Q: The target is a DUF695 domain-containing protein from Barnesiellaceae: MFSNEWFAGESESDKGRIITRGRMFAENGNVSGAFRTRAEMQWKYKGETDGMPSADETEVIDRIMNLLTESLERSNIAILTAIHIGGRQALYVYYTQELQAFSGKVNELLGKLPSLPIQIGATEDPDWTDYKQMLKKFGINH

The starting design is a 67-residue minibinder: MRRFSLFDDDDAPWRLDKDRRRVAFSFDGFNPEATRRAIAEVEEEYADDPDDEAVRWLLRFLRGLLQ

Computed backbone of the complex, before any changes:
Amino acid sequence: MFSNEWFAGESESDKGRIITRGRMFAENGNVSGAFRTRAEMQWKYKGETDGMPSADETEVIDRIMNLLTESLERSNIAILTAIHIGGRQALYVYYTQELQAFSGKVNELLGKLPSLPIQIGATEDPDWTDYKQMLKKFGINH
Amino acid sequence: MRRFSLFDDDDAPWRLDKDRRRVAFSFDGFNPEATRRAIAEVEEEYADDPDDEAVRWLLRFLRGLLQ
Repeated sequence: MFSNEWFAGESESDKGRIITRGRMFAENGNVSGAFRTRAEMQWKYKGETDGMPSADETEVIDRIMNLLTESLERSNIAILTAIHIGGRQALYVYYTQELQAFSGKVNELLGKLPSLPIQIGATEDPDWTDYKQMLKKFGINH
Repeated sequence: MRRFSLFDDDDAPWRLDKDRRRVAFSFDGFNPEATRRAIAEVEEEYADDPDDEAVRWLLRFLRGLLQ
């Protein structure tokens, strides 16, 4: 069962203000150690002058998050650990057991949507180092 | 978008960093023909080392986008 506990934080980047929605205790879903691949999905939205999404774009960000995350987690393919928003992009961070299954779900769920400028990337992170660094950055201790 | 700026090649639709075990694919709308072209390019680029684990990983990723 995946954690329902979330935190919100703000940070600054070379692209301006970034709002982070991070999942607390996400590693409790990885007891097996099978979620070894950190997968990122980025949507480049148009944004307001400060780089934050418009109201309509916020709705799309939330719709994508709900649609994709519900399917990935229900099928035990991936765990959502964070969403970073700002700088004219929304970045969804997952850890997945199997990259081909992850990309297949993304295609299945998002392939029917209108053209969106999306990048998907992945890297090995078996110790969840990036997730732990995010928690440390925002002062989250467990 | 820290990962793509590290590779910093806006014209390349796919990327592989064997040392970091990183893969990426960029698209504007899902396009099976572009994905098939990327697969063919990867297979041609790494024809001399088809069993490399990072190459196989990239190909599994791309093939998942055709599911």

What does the site look like?

A: It includes a target strand from I118 to E124, helical residues from L99 to G111, and further strand residues such as E40, Q42 and L91. All structures and binding effects here are model predictions, so experiments might show something different.

Q: The first step is D28S, in a binder loop. Is it beneficial, detrimental or neutral?

A: The starting design, our baseline, cannot be placed reliably on the target, so the contacts of D28 are unknown. The prediction is neutral. Removing this negative charge leaves the placement uncertain.

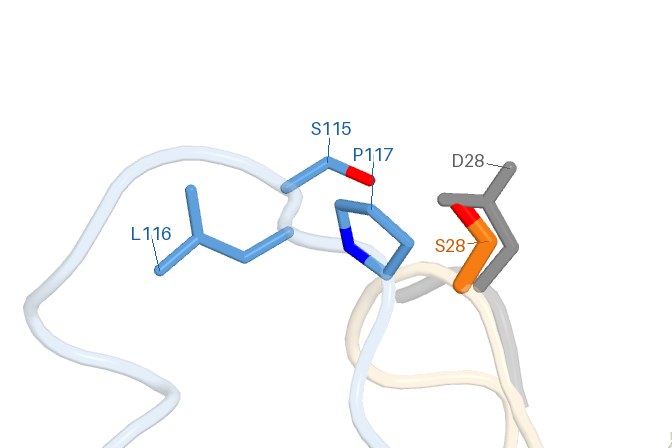
D28S, with the old side chain gray, the new one orange, and target S115, L116 and P117 blue. These views use one predicted model apiece and draw its polar contacts as dashes; the text follows the consensus of the predictions, so the two can differ.

Q: Suppose R21H were present, in the binder's second strand. Would it bind more poorly?

A: R21 has no established contacts, and predicted binding is about as good as before. H21 hydrogen-bonds to target T123 through its backbone, but the baseline stays.

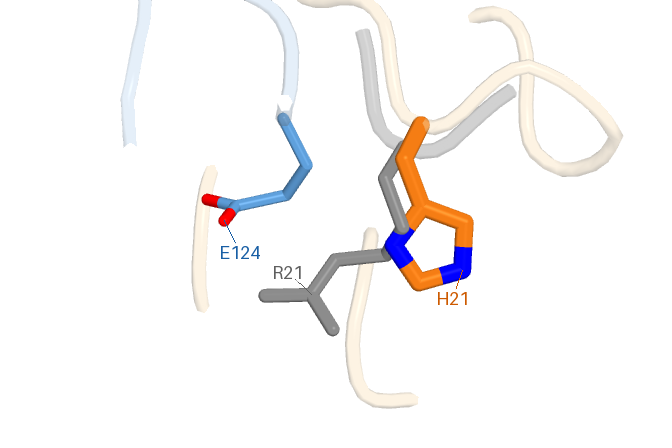
R21H beside target E124.

Q: Does R60Y, in the binder's second helix, outperform the baseline?

A: The partners of R60 are unknown, and computed performance is on par. Trading a positive charge for an aromatic ring produces no dependable pose.

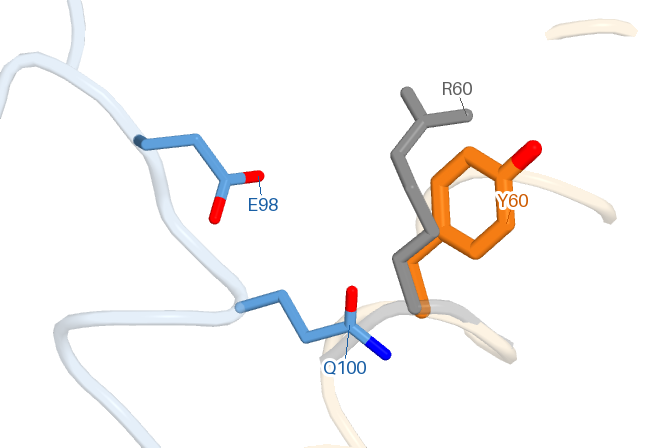
R60Y with target E98 and Q100.

Q: How would you label F25S/F30S, in the second strand and the following loop?

A: Neither phenylalanine has known contacts. The pair is predicted to be detrimental, and the pose remains unsettled. Small polar serines may cost hydrophobic packing, though their effects cannot be separated.

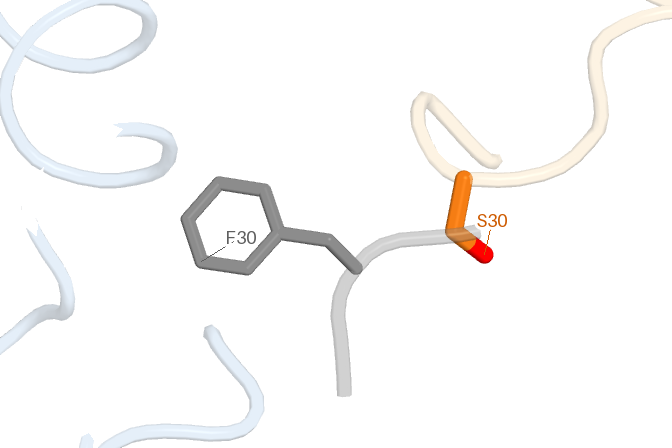
F30S, with the old binder laid onto the new pose and no target residue close enough to draw.

Q: Would G64Q, in the second helix, make a poorer binder?

A: What G64 touches is unclear, but yes, a poorer one is predicted. Q64 cannot be placed either. There may be little room here for a side chain.

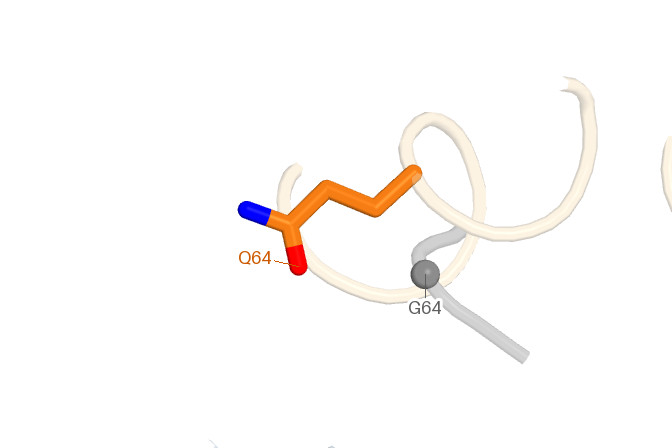
G64Q, with the old binder laid onto the new pose and no target residue within drawing range.

Q: Does the loop mutation R20Q beat the baseline?

A: R20 has no reliable partners, and modelled performance is on par. With the uncharged glutamine, the binder's position is still unresolved.

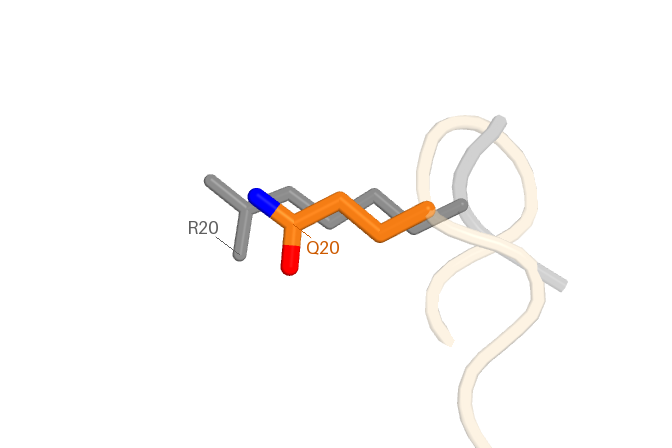
R20Q, with no target residue near enough to show.

Q: Which label fits F25D/G29R, in the second strand and the loop after it?

A: The old contacts are undefined for both. Detrimental is the prediction, again without a trustworthy pose. Replacing an aromatic ring with a charge could hurt, as could losing a flexible glycine.

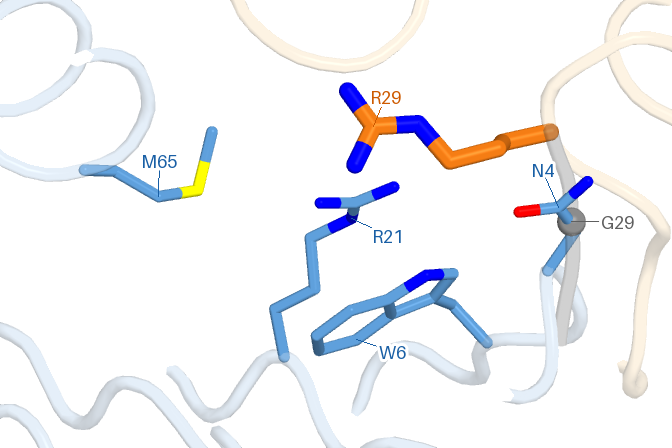
G29R with target N4, W6, R21 and M65, the old binder laid onto the new pose.

Q: Suppose R3S/R21G were present, in the opening loop and second strand. Would binding suffer?

A: Neither arginine has assignable contacts. No, predicted binding is far better, and this becomes the baseline. The binder now has a defined pose, with the G21 backbone hydrogen-bonded to target T123, while S3 makes no lasting contact. H21 makes that bond too without a gain, so the bond alone seems insufficient. Shedding bulky, charged side chains may help docking, but neither mutation is tested alone.

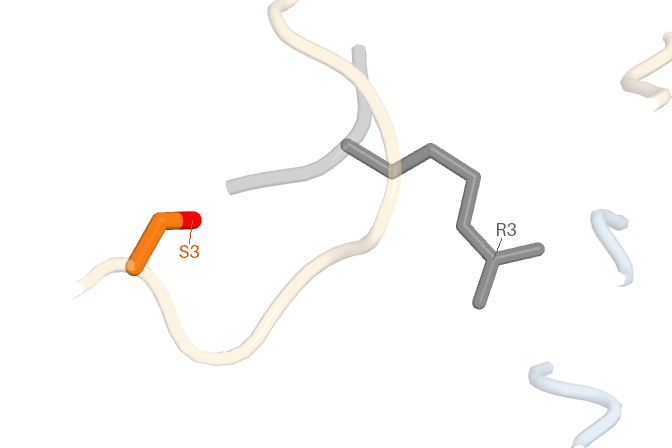
R3S, with the old binder laid onto the new pose and no target residue close enough to draw.

Q: Is it correct that Q67G, at the binder's C-terminus, outperforms this baseline?

A: Q67 makes a backbone hydrogen bond to target N107. No, the variant is predicted to underperform. G67 only grazes N107, perhaps because glycine loosens the chain end.

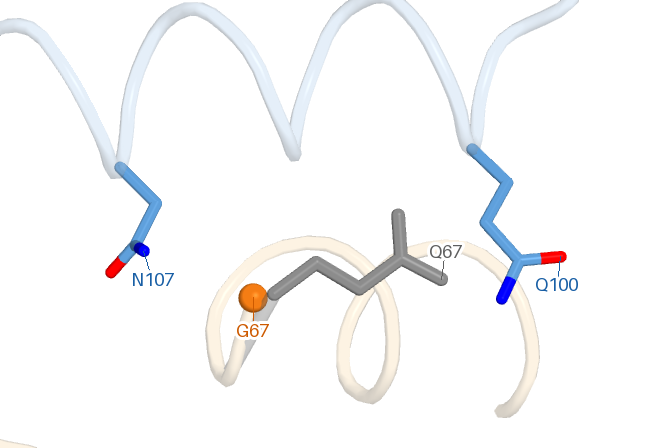
Q67G with target Q100 and N107.

Q: Is F7Q, in the opening loop, beneficial, detrimental or neutral?

A: F7 lightly contacts target E40 and Q119. The mutation is computed to be detrimental, and the pose becomes uncertain. The ring may supply more hydrophobic support than those light contacts suggest.

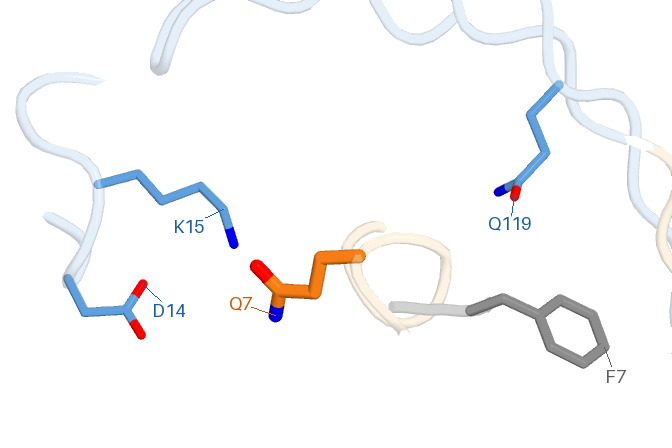
F7Q with target D14, K15 and Q119, the variant laid onto the earlier design's pose.

Q: With V23F in the second strand, would this be a poorer binder?

A: V23 rests against target A122, and their backbones share a hydrogen bond. No, a better one is predicted, and V23F joins the baseline. F23 keeps both interactions and also reaches target L99, so the larger ring probably fills hydrophobic space between the target's strand and helix. Elsewhere, binder L65 gains packing against target V106, while binder L6 loses contacts with target E40 and T123, and binder R20 loses its backbone bond to T123.

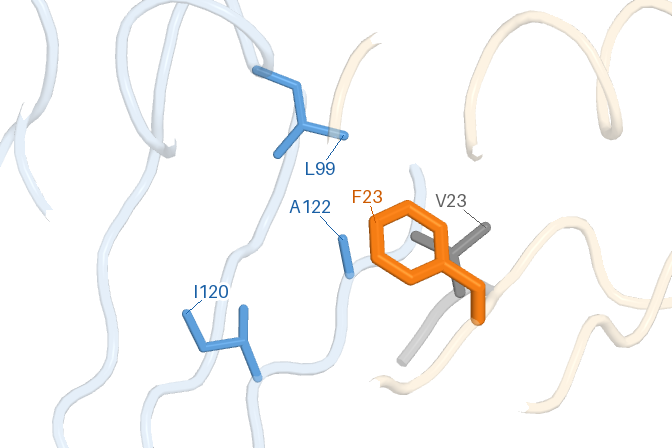
V23F with target L99, I120 and A122.

Q: Does F23V/D28G outperform the baseline?

A: F23 has the contacts just described, and D28 brushes target S115, L116 and P117. No, the pair underperforms by a wide predicted margin and has no reliable pose. Returning to valine presumably gives up the packing on target L99, and glycine may add to the loss by loosening the loop.

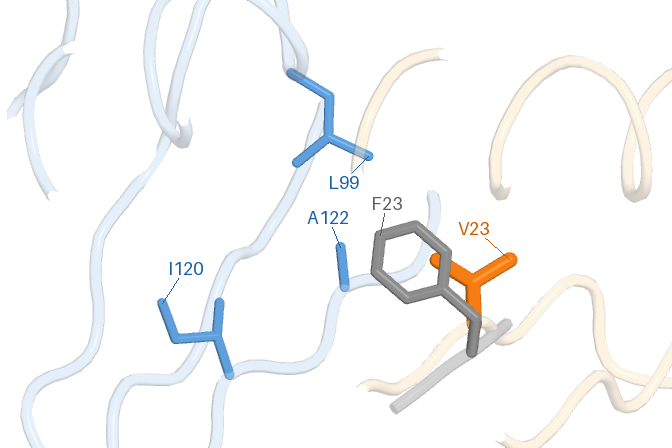
F23V with target L99, I120 and A122.

Q: What label goes on D28E/G64S?

A: D28 skims that same target loop, while G64 shares a backbone hydrogen bond with target G104. The prediction is strongly detrimental, with no dependable placement. Such a close approach between helices may require glycine, which would also fit G64Q, but a contribution from D28E cannot be excluded.

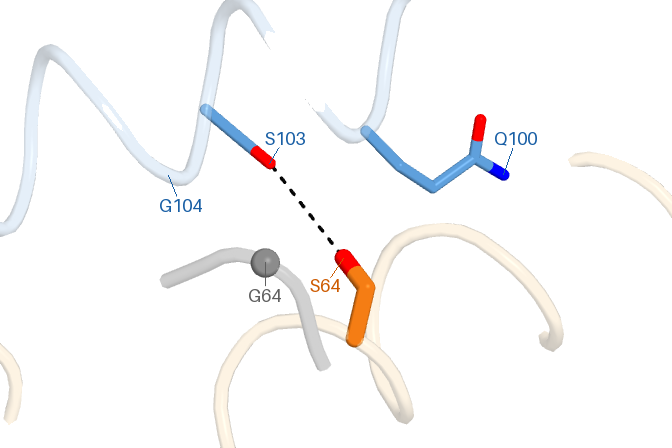
G64S with target Q100, S103 and G104.

Q: Suppose the opening loop carried F4P. Would binding be poorer?

A: F4 only just reaches target Q119. No, binding is expected to be about as good as before, so the baseline keeps F4. P4 sits against target L91, and binder F7 gains packing on target I120. The loop apparently accommodates another nonpolar ring, without a net benefit.

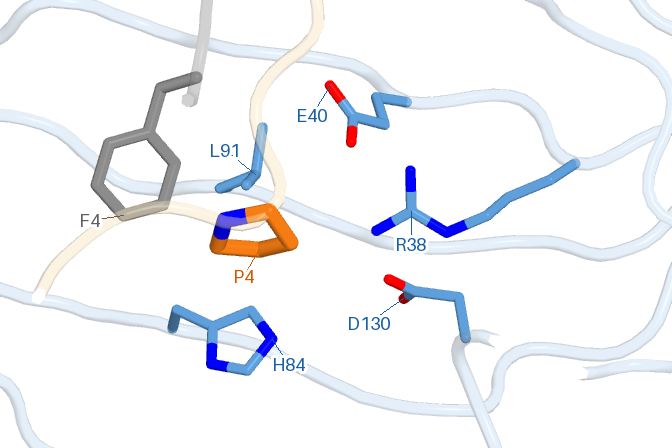
F4P with target R38, E40, H84, L91 and D130, the old binder laid onto the new pose.

Q: Is it correct that W57M, in the second helix, outperforms the baseline?

A: W57 lies against target T37, L99, A122, T123 and E124. Yes, the variant is predicted to outperform it by far, and becomes the baseline. M57 retains target L99, T123 and E124. Binder F27 gains packing on target V106 and N107, and binder F30 gains a backbone hydrogen bond with target G111. In exchange, binder F27, G29 and F61 lose contacts with target I120, L116 and L99, respectively. The slimmer, flexible methionine may let the binder settle more snugly along the target helix.

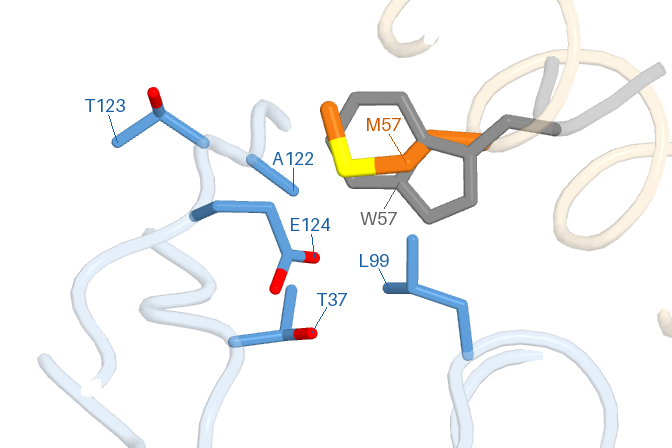
W57M with target T37, L99, A122, T123 and E124.

Q: How would you label D28N?

A: In this baseline, loop residue D28 leans on target P117. The mutation is modelled as neutral and is not kept. N28 makes only glancing contact with target P114 and P117. As with D28S, the negative charge seems dispensable.

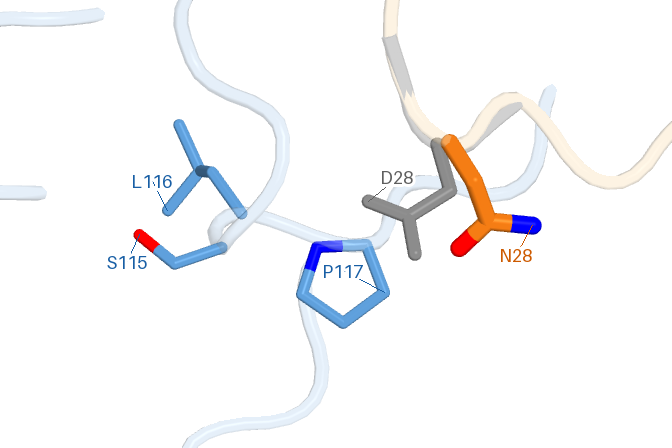
D28N with target S115, L116 and P117.

Q: Would R60H, in the second helix, give a poorer binder?

A: R60 makes faint contact with target E98, Q100 and S103. Yes, a poorer one is predicted. H60 still grazes the latter two but loses E98. Binder F27 loses its packing on target V106 and N107, binder M1 moves from target H84 to K137, and binder L6 picks up target E40 and G121. Weaker attraction to target E98 may shift the binder. R60Y also removes the charge and comes out neutral, but in a design with no settled pose to disturb.

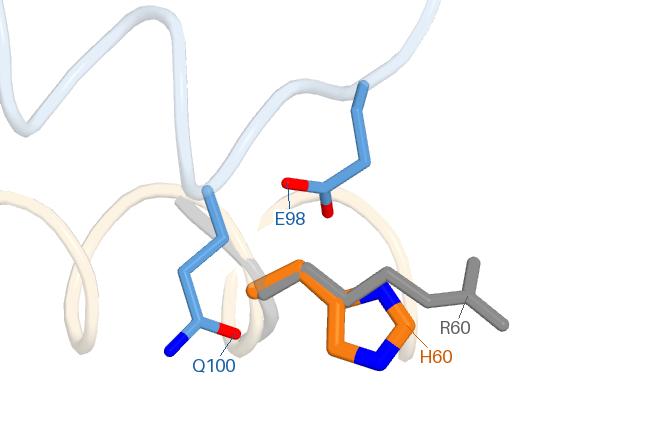
R60H with target E98 and Q100.

Q: Does F4K/G64S, in the opening loop and second helix, outperform the baseline?

A: F4 now packs against target L91, and G64 lightly touches target Q100, S103 and G104. No, computed performance is far worse, and the pose is no longer reliable. Lysine puts a charge at a hydrophobic contact and serine may crowd the target helix, so either or both could be responsible.

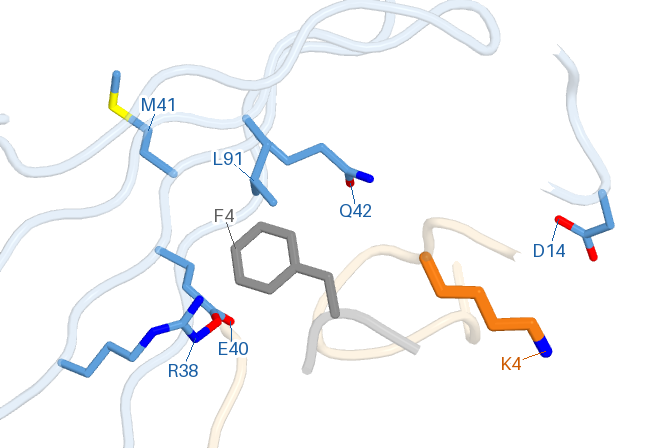
F4K with target D14, R38, E40, M41, Q42 and L91, the variant laid onto the earlier design's pose.

Q: Which design ranks best overall?

A: The one carrying R3S/R21G/V23F/W57M, predicted to bind far better than the start: MRSFSLFDDDDAPWRLDKDRGRFAFSFDGFNPEATRRAIAEVEEEYADDPDDEAVRMLLRFLRGLLQ

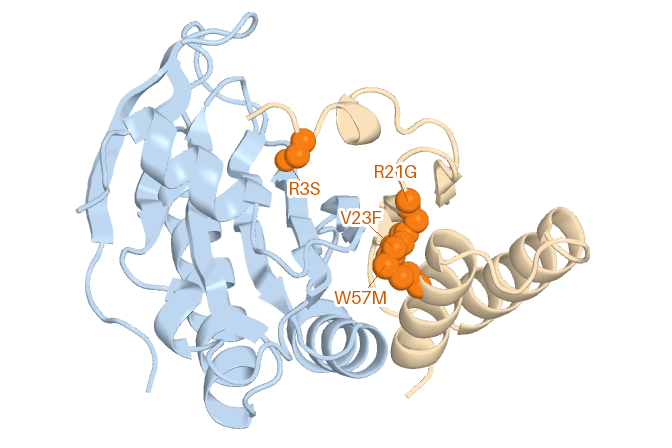
The whole final complex, with the target pale blue, the binder pale orange and the side chains that differ from the start as orange spheres.

Q: What does this target want from a binder?

A: The predictions favor a strand that pairs with the target's own. Binder F23, F25 and F27 form backbone hydrogen bonds with target A122, I120 and I118, respectively, and binder G21 adds one to target T123. Hydrophobic side chains then reach the target helix: phenylalanine is preferred to valine at binder position 23, and methionine to tryptophan at 57, both meeting target L99. Binder F27 and F30 cover target N107 and G111, while binder F61 and L65 rest on target S103.

In the binder's opening loop, the predictions favor F7, which lies across target Q42 and Q119 to G121, and accept phenylalanine or proline at position 4. Small residues at binder positions 3 and 21 are favored together, with S3 hydrogen-bonding to target E40 in the final design. Binder position 28 tolerates asparagine.

They argue against glutamine at binder position 7, histidine at 60 and glycine at 67. Every variant replacing binder G64, F25 or F30 also ranks lower, although of those mutations only G64Q is tested alone.